# Helix-by-helix mutations in a minibinder against a DUF2690 domain-containing protein

## The target and its site

The target was a DUF2690 domain-containing protein from Bacillales; the sequence used may be one domain of it. The binder was a 72-residue minibinder built from three helices. Every structure and binding effect described here was predicted from computed models; none was measured.

Target sequence: MNKKTFFLSLFLLFTGSFTFNLEVFAEDHPYDGKTPSYNNCDGSVETKRSSYLKGPDNSNIGIVELRFSNMCKTAWARITMFKPIVWPWKANAFITRNTDGKRFSCESAGGNGEVLNGQTFCYTPMVYNLDPRTSYASGEYYLPNSDGVFQTRTDSY

Starting binder sequence: MRRSRSRALALLFVYQRLPEERTRELWRRYKEVEREVARASSPEEKRRIRAEFEEEMDRLMDEAVEEFLRRQ

The predicted pose of the binder on its target:
Amino acid sequence: MNKKTFFLSLFLLFTGSFTFNLEVFAEDHPYDGKTPSYNNCDGSVETKRSSYLKGPDNSNIGIVELRFSNMCKTAWARITMFKPIVWPWKANAFITRNTDGKRFSCESAGGNGEVLNGQTFCYTPMVYNLDPRTSYASGEYYLPNSDGVFQTRTDSY
Amino acid sequence: MRRSRSRALALLFVYQRLPEERTRELWRRYKEVEREVARASSPEEKRRIRAEFEEEMDRLMDEAVEEFLRRQ
Repeated sequence: MNKKTFFLSLFLLFTGSFTFNLEVFAEDHPYDGKTPSYNNCDGSVETKRSSYLKGPDNSNIGIVELRFSNMCKTAWARITMFKPIVWPWKANAFITRNTDGKRFSCESAGGNGEVLNGQTFCYTPMVYNLDPRTSYASGEYYLPNSDGVFQTRTDSY
Repeated sequence: MRRSRSRALALLFVYQRLPEERTRELWRRYKEVEREVARASSPEEKRRIRAEFEEEMDRLMDEAVEEFLRRQ
């Protein structure tokens, strides 16, 4: 009797908790984490949002773009530095889906790696972004062992 | 780390103002060093080649940063 009551209580608590989190699981999609070229998603792309990355004198040192595939309804981030990265600085970009917090960087599988010395850009893998989902892109130009020193994010799309 | 941050910021400021020709020359030199490293026969020689280049670049950038700070 007590064990049945315990399992029923645990099931109800788990079910209630699971109900509150169902929208998180409903956000998962097979395109999440895929490189932008997957299934030709990057064949029909627009930049839906962008934000300039400002440097120490408030000049534009790069741009962060939220890229969107109209074909696949996916979004990803790209950061482009206007001059190649110079040691000890590093740069990275991130895509974040607002509805469930799913987040990838250029270093995630499906991205092309963070921006290295002498390089200018990197991109993240995709997140599925069909309405009512929204996402934003962000980027950092930073020193190792420090949180981002120069950073920006786009508006959501 | 805080002193390193100030110098790194000054470095970035100076680097962003480098003319494109000087920027391209810097990265041409860097790529040449990478090729020398690739041709080196031992890990020790690779480290030596890189260390010499890094020291040279640190000196040049330190001088540029100090010049920039004096002009402020």

The site on the target was formed mostly by loops, with a few strand residues. Much of it was hydrophobic: Pro56, Ile61, Pro84, Ile85, Val86, Trp87, Pro88, Trp89 and Phe150. Charge came from Asp57, Lys83 and Asp147, and Asn117 and Gly118 formed a more polar patch.

In the starting model, helix 1 of the binder did most of the work. Its Leu9 and Leu12 sat against the target's Trp89 and Phe150, its Arg17 formed a salt bridge with Asp57, and its Tyr15 reached Lys83, Pro84 and Val86. From helix 2, Trp27 covered the stretch from Pro84 to Val86 along with Asn117 and Gly118. This design was the first parent.

## Edges of the interface: Tyr30, Arg5 and Asp58

The first mutant carried Tyr30→Gly. Tyr30, on helix 2 of the binder, made only marginal contact with the target's Asn117. Computationally, the mutant bound unfavorably compared with the parent, which was retained. The model did not settle on a reliable placement for the mutant, so its contacts could not be read. Glycine has no side chain, and losing the aromatic ring probably cost more than the slight contact with Asn117 suggested.

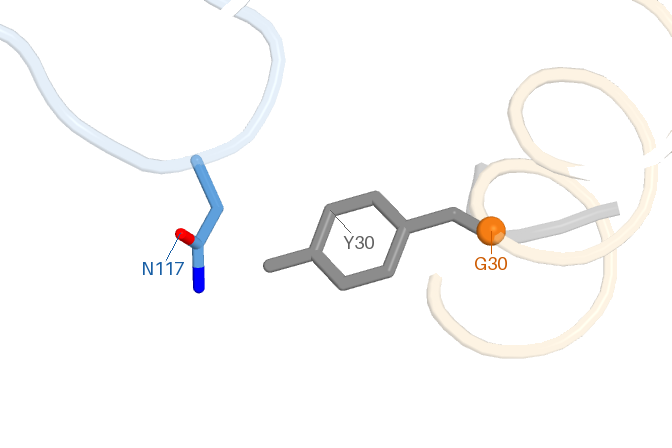
Close-up of Tyr30→Gly laid onto the parent's pose, with the old side chain in gray, the new one in orange and the target's Asn117 in blue. These views use one predicted model apiece and draw its polar contacts as dashes; only those that persist from model to model count as bonds in the text.

The next mutation was Arg5→Lys, near the start of helix 1, where the binder's arginine lightly touched the target's Leu143 and Val149. The predicted effect on affinity was negligible, and the parent was kept. Lys5 lay against Leu143. Both side chains are long and positively charged, which probably explains why they were interchangeable.

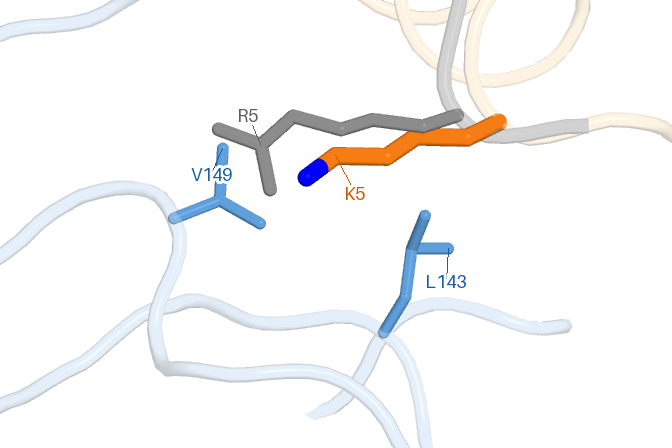
Close-up of Arg5→Lys near the target's Leu143 and Val149.

Asp58→Glu followed, on helix 3, where the binder's aspartate just reached the target's Trp87. With the mutation swapped in, the binder was predicted to bind much like the parent, which stayed in place. Glu58 held no lasting contact with the target, while the binder's Glu54 came to rest against Trp87. The mutation preserved the negative charge, consistent with so small an effect.

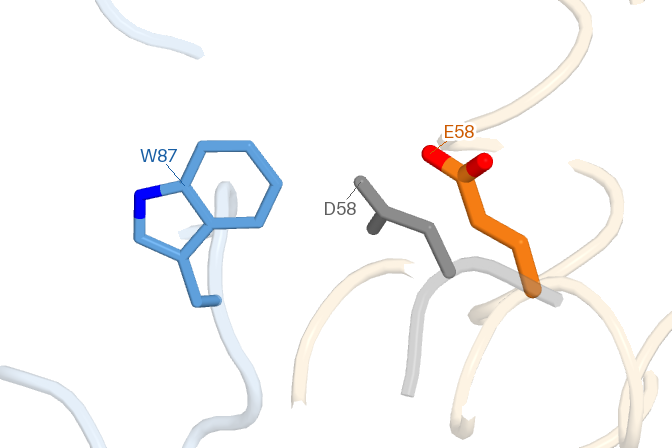
Close-up of Asp58→Glu near the target's Trp87.

## The end of helix 1 and the loop after it: Tyr15, Arg17, Gln16 and Leu18

Tyr15→Lys altered a central residue of helix 1. The binder's Tyr15 lay against the target's Lys83, Pro84 and Val86, its side chain hydrogen-bonded to the backbone of Pro84, and its own backbone hydrogen-bonded to Lys83. The mutant was predicted to engage the target far less tightly than the parent, which was retained. No dependable pose emerged. A likely cost was the placement of a second positive charge close to the target's Lys83.

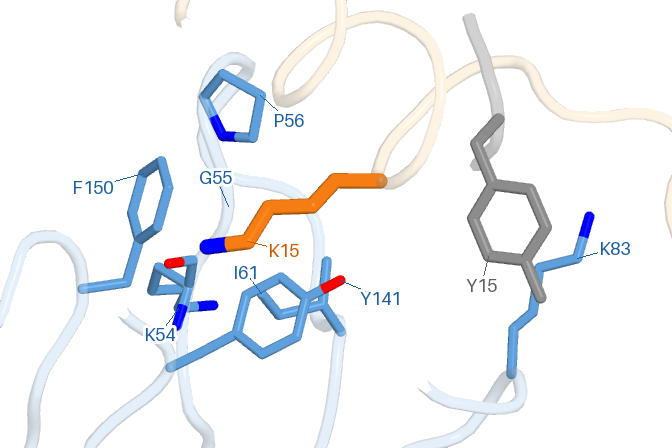
Close-up of Tyr15→Lys laid onto the parent's pose, with target residues including Pro56, Ile61, Lys83, Tyr141 and Phe150.

Arg17→Phe came next, two residues along the same helix, at the binder arginine that formed a salt bridge with the target's Asp57. Against the parent, the mutant was predicted to be much weaker, and it was set aside. Its pose was too uncertain to interpret. Phenylalanine carries no charge and cannot form a salt bridge, so Asp57 probably lost its partner.

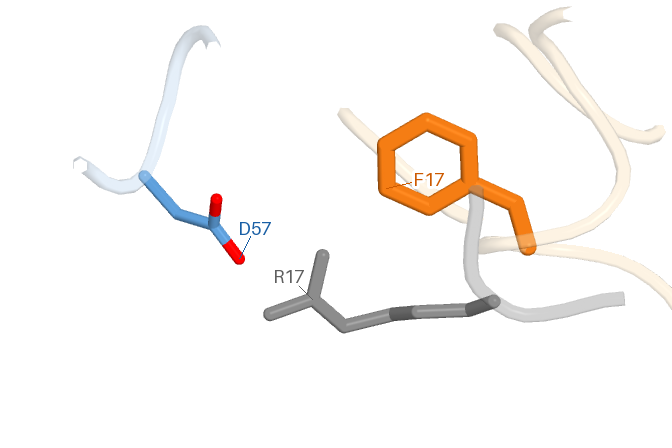
Close-up of Arg17→Phe laid onto the parent's pose, with the target's Asp57.

Gln16→Arg changed the residue between those two. The binder's Gln16 rested on the target's Ile61. As a result of the mutation, predicted affinity decreased sharply, and the parent stood. Again the model offered no trustworthy arrangement. A full positive charge is a poor match for the hydrophobic side chain of Ile61, which may have contributed.

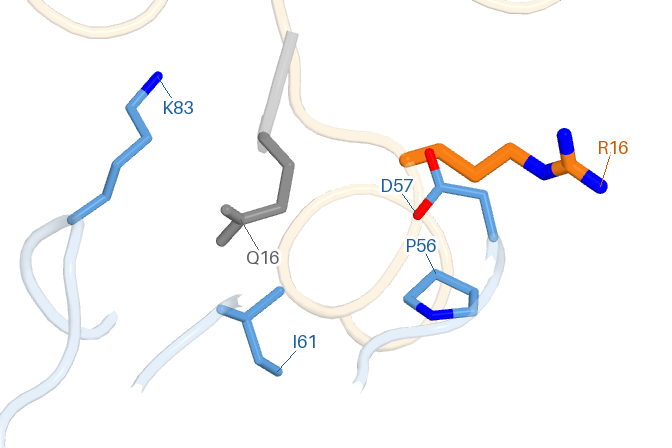
Close-up of Gln16→Arg laid onto the parent's pose, with the target's Pro56, Asp57, Ile61 and Lys83.

Leu18→Tyr moved into the loop after helix 1. There the binder's Leu18 hydrogen-bonded through its backbone to the target's Lys83, and its side chain had no recorded contact. Computationally, the mutant bound far less favorably than the parent, which was kept. Its pose was unreliable. The contacts do not explain the size of the loss, since a backbone bond does not directly depend on the side chain.

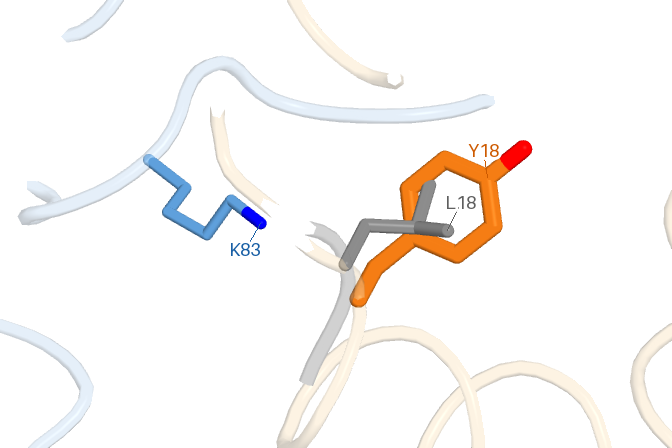
Close-up of Leu18→Tyr laid onto the parent's pose, with the target's Lys83.

## Helix 2 and a return to the loop: Trp27, Leu18, Tyr30 and Val33

Trp27→Phe replaced the large aromatic residue of helix 2. The binder's Trp27 covered the target's Pro84, Ile85, Val86, Asn117 and Gly118. The predicted effect on affinity was strongly detrimental, and the parent was retained. The mutant had no well-defined pose. Phenylalanine is also hydrophobic and aromatic, so those properties alone were evidently not enough; the contacts offer no firmer explanation.

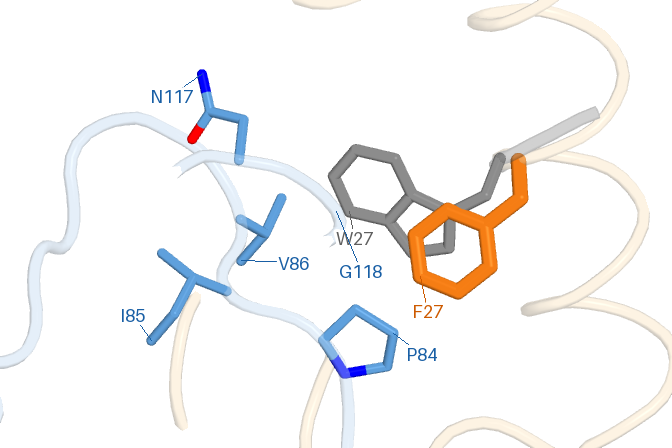
Close-up of Trp27→Phe laid onto the parent's pose, with the target's Pro84, Ile85, Val86, Asn117 and Gly118.

Leu18→Ile revisited the loop with a much milder change, at the same backbone hydrogen bond to the target's Lys83. With isoleucine in place, the binder was predicted to be much weaker, and the parent remained. No credible pose was found. Isoleucine is as hydrophobic as leucine and similar in size, so the contacts leave this loss unexplained too.

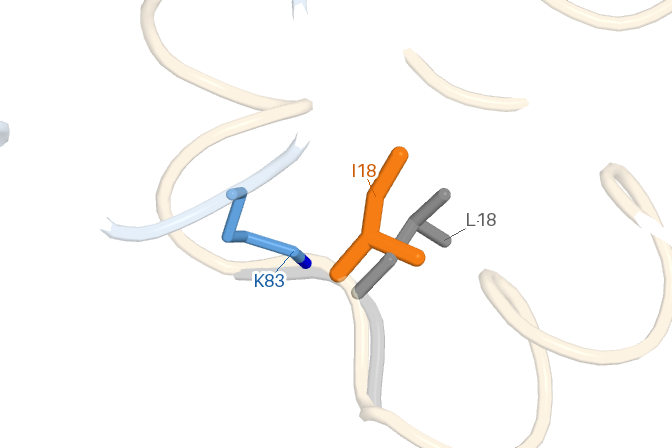
Close-up of Leu18→Ile laid onto the parent's pose, with the target's Lys83.

Tyr30→Asn returned to the helix 2 residue that only grazed the target's Asn117. The mutant was predicted to engage the target less tightly than the parent, which was kept. Its placement could not be trusted. Asparagine is small, polar and without a ring, so the loss of the aromatic side chain is again the likeliest reason.

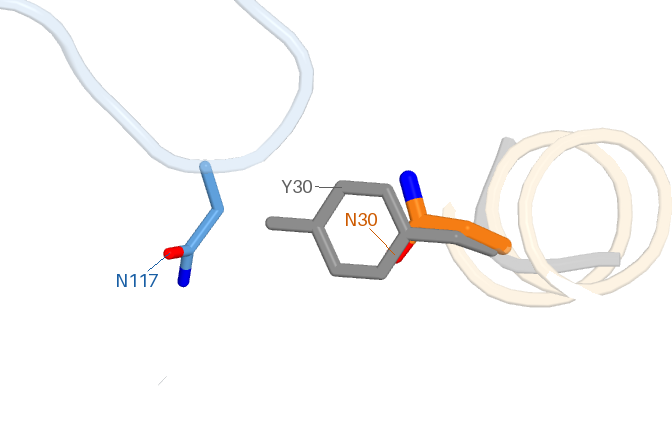
Close-up of Tyr30→Asn laid onto the parent's pose, with the target's Asn117.

Val33→Met changed a helix 2 residue with no lasting contact with the target. Against the parent, the mutant was predicted to be stronger, and it became the new parent. Met33 did not touch the target either. Instead, the binder's Trp27, Tyr30 and Phe53 all gained contact with the target's Trp87. That added aromatic contact may account for the improvement, though how Met33 brought it about is not evident.

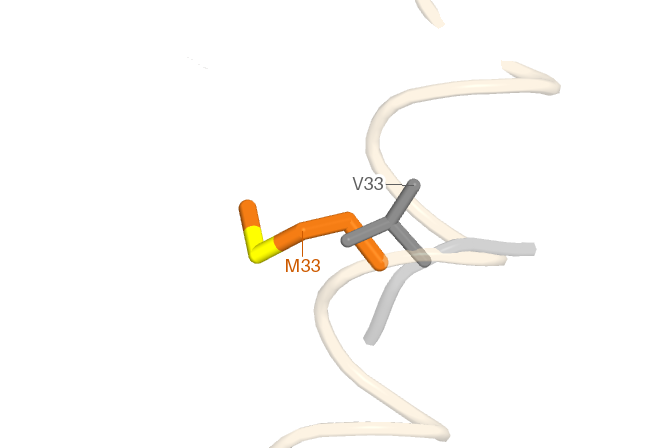
Close-up of Val33→Met, where no target residue is close enough to be drawn.

Trp27→Ile was then made in this parent, in which the binder's Trp27 touched Trp87 as well as Pro84, Ile85, Val86, Asn117 and Gly118 of the target. As a result, predicted affinity increased, and the mutant was carried forward. Ile27 kept contact with Pro84, Val86, Asn117 and Gly118 and gained a backbone hydrogen bond to Asn117. The whole pose also shifted: the binder's Tyr15 reached Trp87 and Trp89 and its Leu26 met Val86, while Arg5 lost Leu143 and Ala8 lost Trp89. Isoleucine's hydrophobic side chain suits Pro84 and Val86, but the shift makes it hard to assign the gain to that alone.

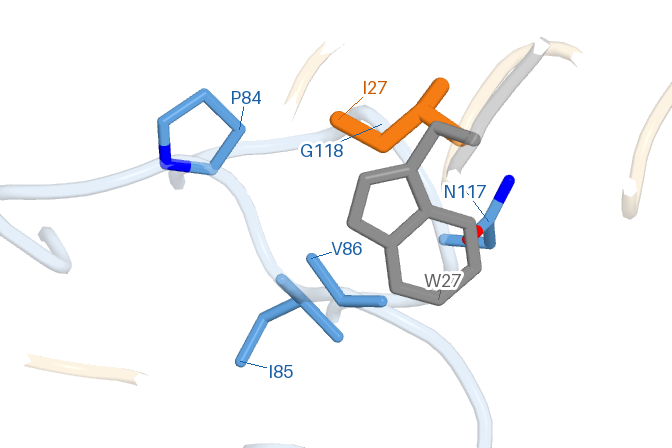
Close-up of Trp27→Ile with the old binder laid onto the new pose, showing the target's Pro84, Ile85, Val86, Asn117 and Gly118.

## Across the three helices: Phe13, Thr23, Phe53 and Tyr15

Phe13→Met altered helix 1 where the binder's phenylalanine lay against the target's Pro56 and Asp57. Computationally, the mutant bound favorably compared with its parent and replaced it. Met13 touched the same two residues, and the binder's Tyr15 lost its hydrogen bond to the backbone of Trp87. Methionine is hydrophobic enough to preserve the contact with Pro56, but nothing in the contacts shows why it was better.

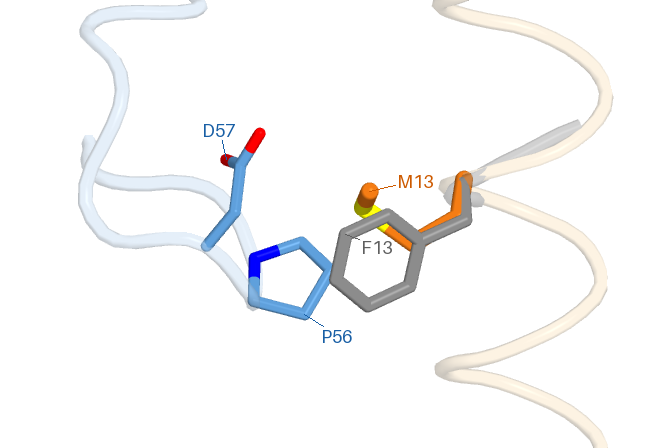
Close-up of Phe13→Met with the target's Pro56 and Asp57.

Thr23→Tyr changed a helix 2 residue that made slight contact with the target's Lys83, Pro84 and Val86. The predicted effect on affinity was detrimental, so the parent was kept. Locally, Tyr23 made fuller contact with all three residues and hydrogen-bonded to the backbone of Pro84. Elsewhere, the binder's Leu9 lost Pro56, Leu11 lost Trp89 and Met13 lost Asp57. The bulkier side chain probably gained its contacts at the expense of helix 1.

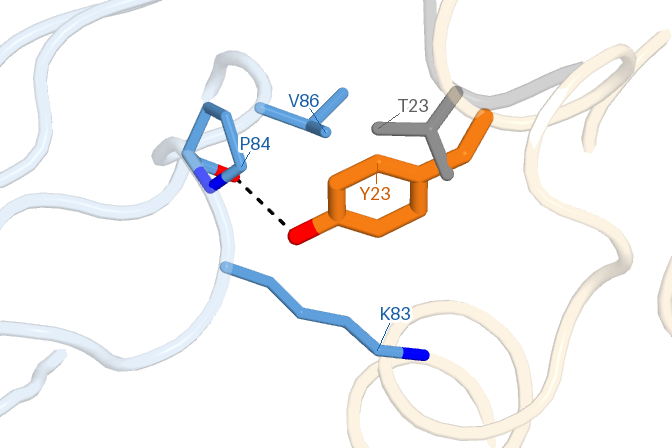
Close-up of Thr23→Tyr with the target's Lys83, Pro84 and Val86.

Phe53→His was placed on helix 3, where the binder's phenylalanine lay against the target's Trp87. With histidine swapped in, the binder was predicted to be much weaker, and the parent was retained. His53 held no lasting contact. The binder's Leu12 and Met13 lost Pro56 and Asp57 respectively, although Leu12 gained Tyr142 and Gly148, and Tyr15 gained a hydrogen bond to the backbone of Lys83. Histidine is more polar than phenylalanine and so probably a poorer partner for Trp87.

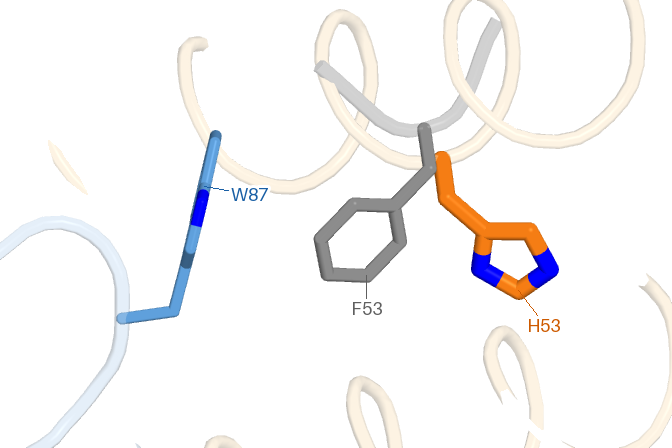
Close-up of Phe53→His with the target's Trp87.

Tyr15→Leu returned to helix 1, where in this parent the binder's tyrosine contacted the target's Trp89. The mutant was predicted to engage the target as tightly as the parent, which was kept. Leu15 touched both Val86 and Trp89. Its hydrophobic side chain probably made up for the missing ring.

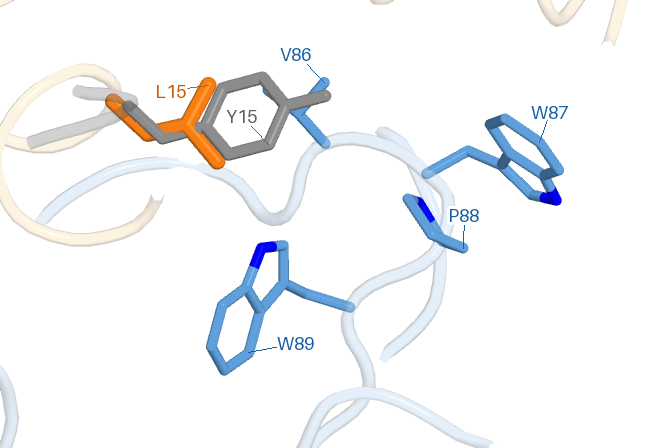
Close-up of Tyr15→Leu with the target's Val86, Trp87, Pro88 and Trp89.

## The final design

The best design carried Val33→Met/Trp27→Ile/Phe13→Met and was predicted to bind far more strongly than the starting binder. Its modelled interface was confident. Helix 1 covered the target's Pro56, Trp89 and Phe150, helix 2 held Val86 and Asn117, and Tyr30, Phe53, Glu54 and Met57 of the binder gathered around Trp87. At the binder's N-terminus, Arg2 formed a salt bridge with the target's Asp147.

Final binder sequence: MRRSRSRALALLMVYQRLPEERTRELIRRYKEMEREVARASSPEEKRRIRAEFEEEMDRLMDEAVEEFLRRQ

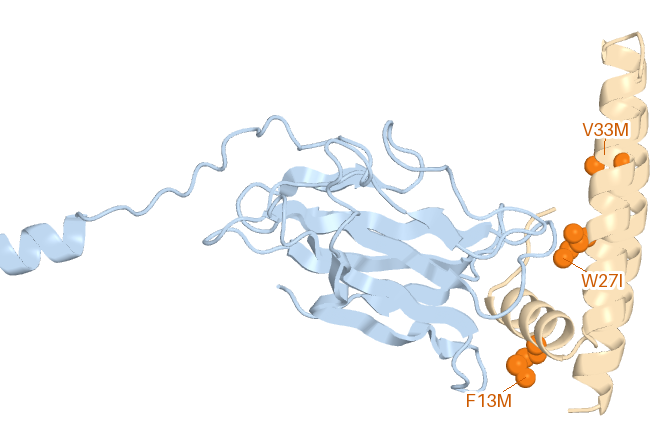
The whole final complex, with the target in pale blue, the binder in pale orange and the side chains that differ from the start shown as orange spheres.

## What this target wants from a binder

The predictions favor a hydrophobic binder surface over the target's tryptophans and prolines. Position 53 calls for an aromatic, hydrophobic side chain against Trp87, and histidine was a poor substitute. Position 30 favors tyrosine over glycine or asparagine, despite its modest direct contact. Position 15 accepts tyrosine or leucine near Trp89, but not lysine.

Position 27 is less clear-cut. Isoleucine was favored and phenylalanine was not, but they were tested in different parents, so no simple rule about size follows. Methionine was favored at positions 13 and 33, without a clear explanation from direct contacts.

Polar and charged positions need equal care. Gln16 was preferred to arginine beside Ile61. Arg17 was preferred to phenylalanine opposite Asp57 in the starting design, although their salt bridge does not feature in the final interface. Leu18 is best left alone, since even isoleucine was predicted to be costly. Threonine was preferred to tyrosine at position 23, a reminder that new local contacts can come with losses elsewhere. At the edges, Arg5→Lys and Asp58→Glu, which preserve charge, were tolerated in the starting design.